The starting design was a 73-residue minibinder set against a PPC domain-containing protein.

Target: MKPTVEVTSQPIEKGKAPGMQVQLLSESHGRKEYAVIFSKGDEAFSGLNEFAEKFHVTSAHFTAIGALRGATLASFSPERKMYKKIPVEGQLEVASLLGDIALFNGKPVVHTHMVVGLPDGTARGGHVLEAHVWPTLEVMVTVESNAMRKSLDPETGLSLIDPSLANKEEK

Starting design: MVLDSEEAIYAYFERVVTLLENDLFDGQPITMRANGGEPRVISGKTEESLDTLIDFLREIGEDDLAERVEALK

Modelled complex:
Amino acid sequence: MKPTVEVTSQPIEKGKAPGMQVQLLSESHGRKEYAVIFSKGDEAFSGLNEFAEKFHVTSAHFTAIGALRGATLASFSPERKMYKKIPVEGQLEVASLLGDIALFNGKPVVHTHMVVGLPDGTARGGHVLEAHVWPTLEVMVTVESNAMRKSLDPETGLSLIDPSLANKEEK
Amino acid sequence: MVLDSEEAIYAYFERVVTLLENDLFDGQPITMRANGGEPRVISGKTEESLDTLIDFLREIGEDDLAERVEALK
């Protein structure tokens, strides 16, 4: 019999943001502030995941502004307990992009939501799966000194930040 | 997101397997469900994730892809 299959996201490929540049802005008491700048043709969601891995991020939050030539958003469906993919085509203005980074199974995971403006001035928003930069996306990342960790929520299938794990030792 | 055809299911997981084979898979977790069942998570090229993916692929009838993942162990 043919199965029904549901997945939360597209697989993320390394190397999709070759133009990403990182500038340390300040550092104090283990807290670091970075500017993470994406260029034309970069895919920023995968790039942020690579940034988190390369810089050994164990907890962070970030905001961004910029423009895209397309995005893939998602909306969580409570009925299906999975994300529904929402492609958004065209030249987009990033009106708001927010996110955090925390560890799940010892690996940094980027969690991002955004609102984009379309050329006619309407808006679309959701969980970010892909953000195709054109001409720039400027991400300001605050990396905290103490790790933030996620655990799997069996009801939703989502990895959720879990403060009860604050003192765990993982790589 | 619902994969609603044999072609979509194969294409999705063939891409996952290809990225794993080439060490291009970003380790961000993917949660997967078959037939509304319990979610399962893979997060990289670890024995646990590969075993989970193998079991899932065999459950949904993608035996050839499962063999490709087995070869990575």

All structures and binding outcomes here were computed predictions, not measurements.

The binder lay along the target's N-terminal segment. Binder M1, L3, T31 and R33 paired through their backbones with target V5 to T8, and the first helix covered target V5, V7 and P11. The following loop ran beside target I12 to K14, while binder P29 and V41 reached target F104.

## Round 1: L24E

The loop substitution L24E ranked far worse than the starting design. Binder L24 had shared a backbone hydrogen bond with target K14, but the variant could not be placed reliably on the target. Glutamate can make the same backbone bond, so the side chain probably mattered, although the contacts did not show how.

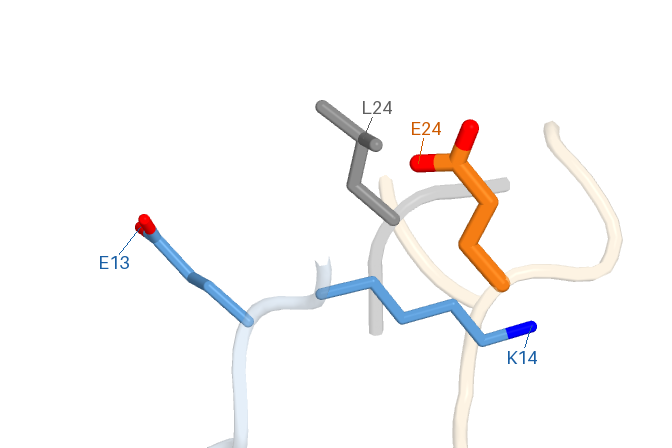
Binder L24E beside target E13 and K14, with the old side chain gray, the new one orange and target residues blue. Each close-up shows one of several predicted models, with close polar atoms joined by dashes; the text follows the consensus of the predictions, so the two can differ.

## Round 2: D23P and I30M

Together, D23P and I30M gave much lower predicted affinity. Binder D23 had only grazed target K14, while I30, in the first strand, rested against target P11. No dependable binding geometry emerged. Proline may have distorted the loop, or methionine may have fitted P11 poorly, but these effects could not be separated.

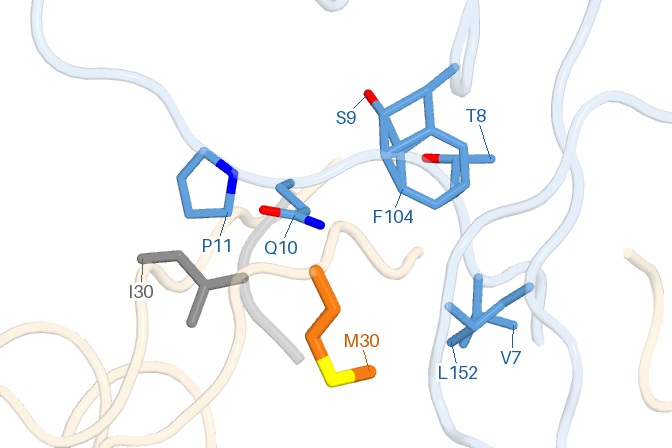
Binder I30M near target V7 to P11, F104 and L152.

## Round 3: D26S

D26S ranked better and became the working design. The loop serine kept aspartate's backbone pairing and packing with target I12 and added a hydrogen bond to that residue's backbone. A small hydroxyl group plausibly suited this exposed stretch of main chain. Elsewhere, binder V2 lost its packing against target R80.

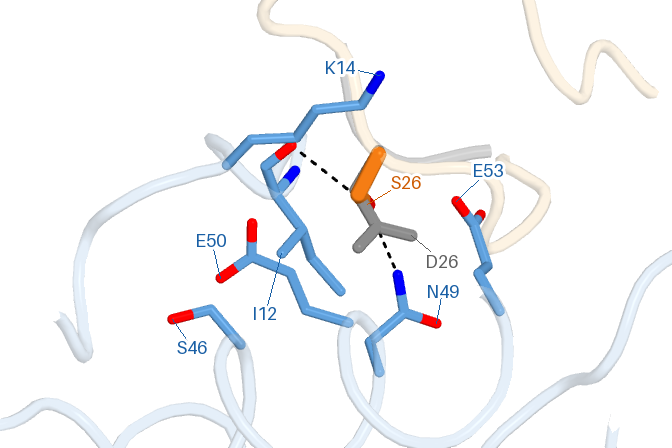
Binder D26S with target I12, K14, N49 and nearby residues.

## Round 4: V2I

Predicted affinity was essentially unchanged by V2I, which was not kept. Near the binder's N-terminus, valine had made only glancing contacts, whereas isoleucine lay against target K81 and M82. The added packing apparently brought little net benefit.

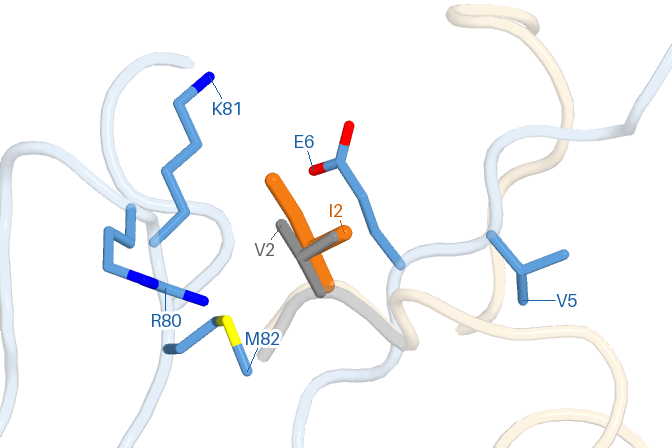
Binder V2I near target R80, K81 and M82, with the old binder superimposed on the new pose.

## Round 5: V41T

V41T, in the binder's second strand, ranked worse. Both side chains contacted target F104. Threonine resembles valine in shape but replaces a methyl with a hydroxyl, which was probably less suited to the nonpolar ring.

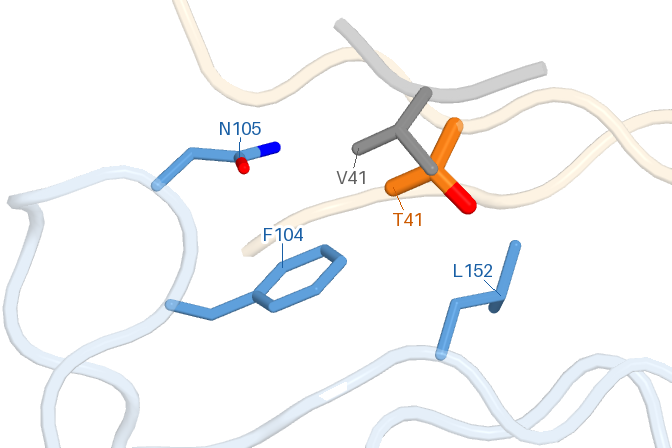
Binder V41T beside target F104, N105 and L152.

## Round 6: Y12T

With Y12T, predicted affinity was far lower. From the first helix, the tyrosine had covered target V7, Q10 and P11 and hydrogen-bonded to the S9 backbone. Threonine held no persistent contact, presumably being too short. New contacts elsewhere, including binder F13 with target V7, did not compensate.

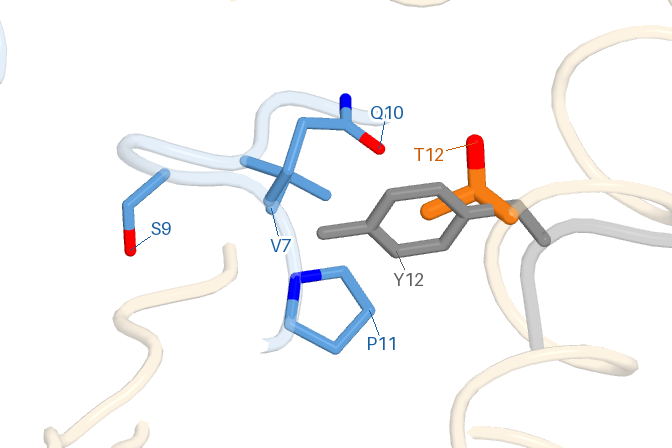
Binder Y12T with target V7, S9, Q10 and P11.

## Round 7: R15I

R15I, in the same helix, ranked far worse. Arginine had formed a salt bridge with target E13 and leaned on P11, whereas isoleucine only brushed P11. Losing both charge and reach is the likely explanation. Binder R33 also lost its packing against target E6.

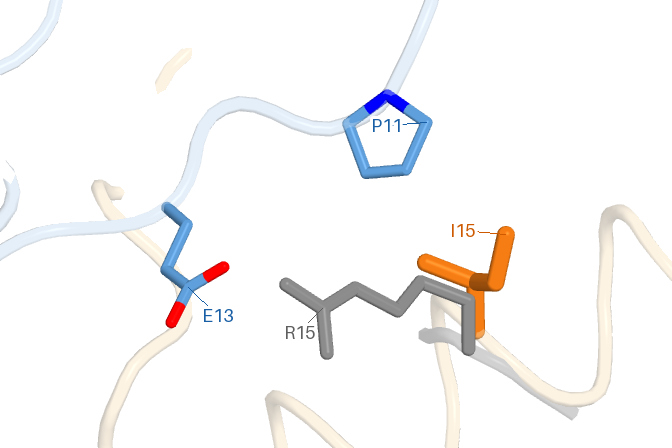
Binder R15I beside target P11 and E13.

## Round 8: P29M

P29M lowered predicted affinity. The loop proline had sat against target F104 and V109. Methionine retained F104, traded V109 for S159, and hydrogen-bonded through its backbone to target S9. These gains seem not to have offset the loss of the V109 contact or of proline's rigidity.

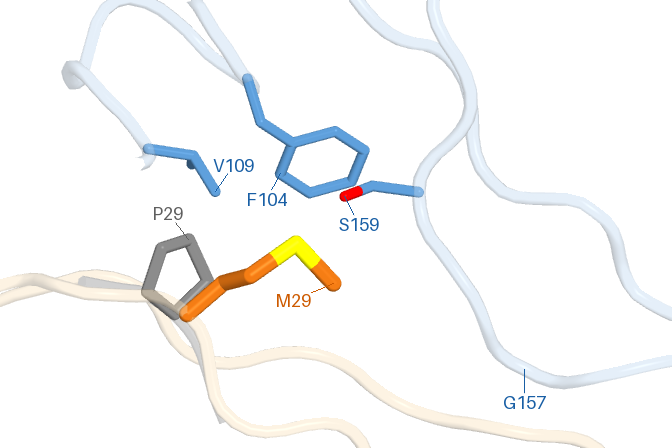
Binder P29M among target F104, V109, G157 and S159.

## Round 9: T31A

T31A gave higher predicted affinity and joined D26S in the working design. Alanine preserved the first strand's hydrogen bonds and packing with target T8 and also met F104, while binder V41 gained contact with target N105. The smaller side chain may have let the strand settle closer.

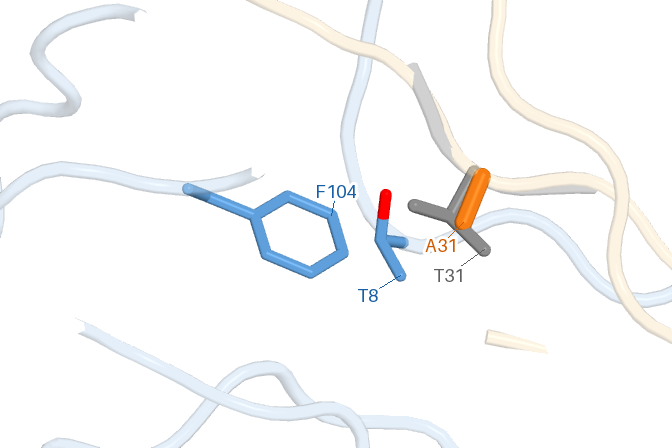
Binder T31A beside target T8 and F104, with the old binder superimposed on the new pose.

## Round 10: L24M

L24M ranked far worse. Methionine kept leucine's contact with target E13 and backbone bond to K14, and added packing against K14, so local contacts did not explain the result. Farther away, binder V2 lost its hold on target K81, and binder Q28 on target V109, suggesting a wider shift in fit.

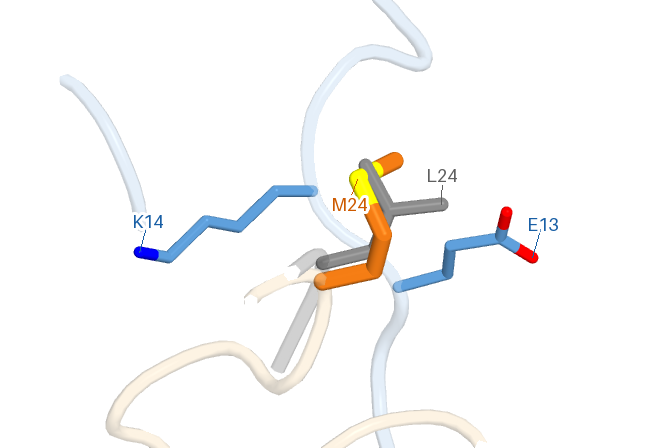
Binder L24M next to target E13 and K14.

## Round 11: Q28Y

Q28Y ranked about level with the working design and was not retained. Tyrosine kept the loop glutamine's contacts with target I12 and V109 and extended to S9 and F45. Gains here and elsewhere may have been cancelled by the loss of contacts from binder V2 to target K81 and binder L24 to target E13.

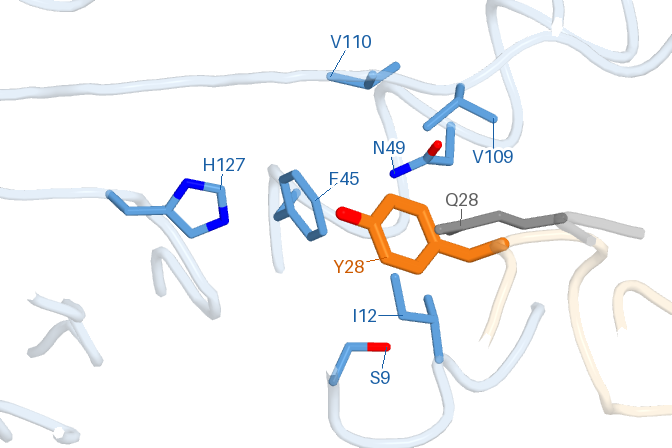
Binder Q28Y among target residues including S9, I12, F45 and V109.

## Round 12: M1R and R33E

Predicted affinity was much lower with M1R and R33E. Both positions kept their backbone pairing, but binder R1 lacked methionine's packing against target V7, S9 and Q10. In the first strand, R33E replaced a salt bridge to target E6 with a close approach of negative charges. Either change could have been responsible.

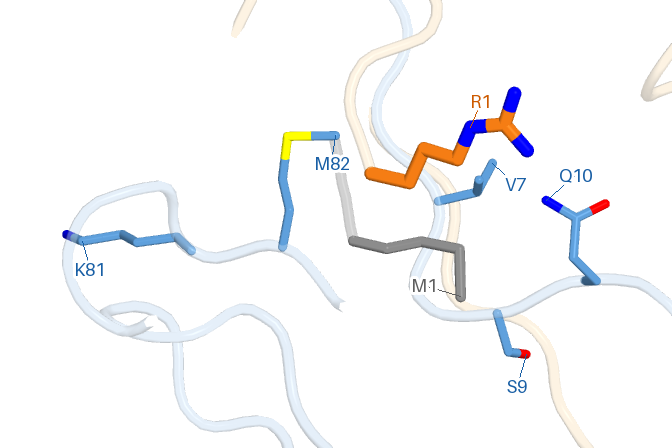
Binder M1R with target V7, S9, Q10, K81 and M82.

## Round 13: F25D and V41P

The pair F25D and V41P ranked far worse. Binder loop position 25 touched the target only lightly before and after, while position 41 switched from target N105 to L152. Proline may have disrupted the second strand, or aspartate may have unsettled the loop, but neither was tested alone.

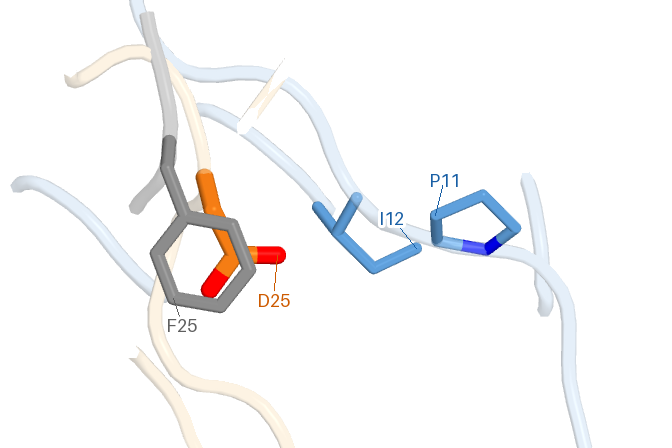
Binder F25D near target P11 and I12.

## Round 14: Q28G and A31Q

Combining Q28G with A31Q sharply lowered predicted affinity. Glycine gave up the packing against target I12 and V109, whereas binder Q31 retained alanine's contacts with target T8 and F104. Lost packing, a looser loop or crowding at position 31 could each have contributed.

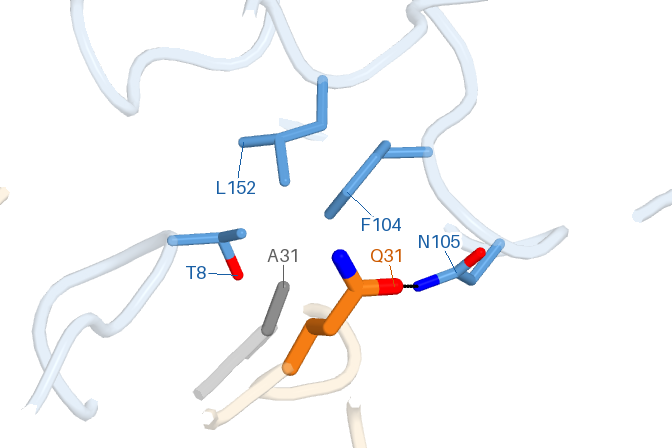
Binder A31Q with target T8, F104, N105 and L152.

## Round 15: P29G

P29G ranked worse. Proline had nestled against target F104, K107 and V109, while glycine merely skimmed the surface. Taken with P29M, this suggested that the compact, rigid ring suited the site better than either flexible replacement.

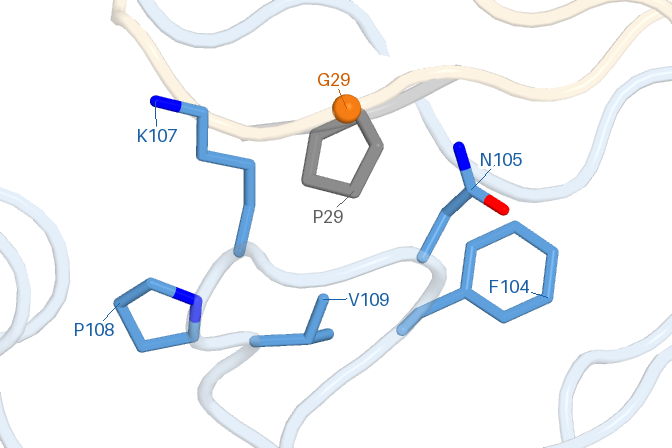
Binder P29G near target F104, K107, V109 and their neighbours.

## Round 16: F25Y and Q28N

F25Y with Q28N gave higher predicted affinity, and both were kept. Binder Y25 rested on target P11, which phenylalanine had only grazed. Binder N28 left target V109, lay against P11 and I12, and hydrogen-bonded to the backbones of Q10 and I12. Binder D4 also gained a salt bridge with target R80, and binder S26 regained its side-chain bond to target I12. The loop appeared to fit more closely, though neither substitution could be credited alone.

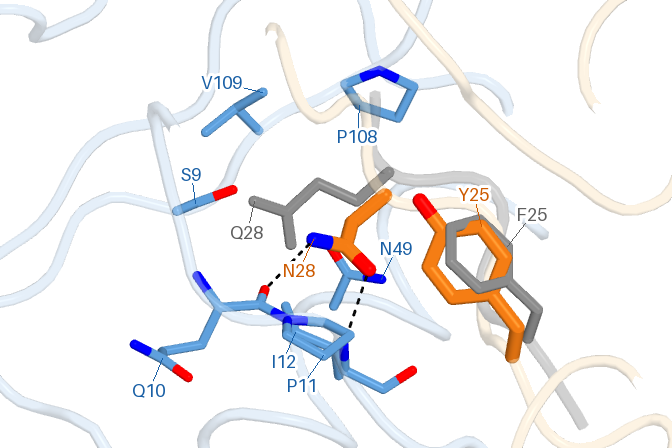
Binder F25Y and Q28N with target S9 to I12, N49, P108 and V109.

## Final design

The best design carried F25Y, D26S, Q28N and T31A. It ranked far better than the start, and its interface was predicted with confidence.

Final design: MVLDSEEAIYAYFERVVTLLENDLYSGNPIAMRANGGEPRVISGKTEESLDTLIDFLREIGEDDLAERVEALK

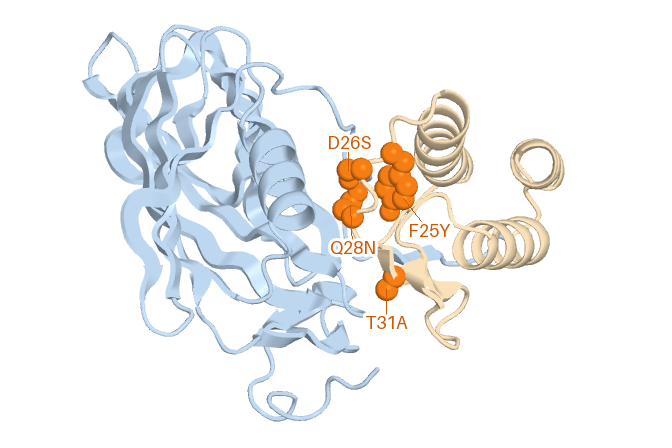
The whole final complex, with the target pale blue, the binder pale orange and side chains that differ from the start as orange spheres.

The predictions favored a binder that follows the target's N-terminal backbone, pairing with it through binder positions 1, 3, 24, 26, 31, 33 and 35 and covering target V5, V7 and P11 with largely nonpolar side chains. In the binder's helix, they favored a large aromatic with a hydroxyl at Y12 and a long, positive side chain at R15, opposite target E13. Along the loop and strands, they favored leucine at 24, a small hydrogen-bonding residue at 26, proline at 29, and small nonpolar residues at 31 and 41. Support for binder M1, Y25, N28 and R33, the last facing target E6, came only from paired substitutions.

The predictions disfavored shortening binder Y12, making R15 nonpolar, adding polarity at 41, and replacing P29 or L24, even with methionine. A negative charge opposite target E6 is probably also best avoided. Extra contacts alone, as with V2I and Q28Y, did not raise predicted affinity.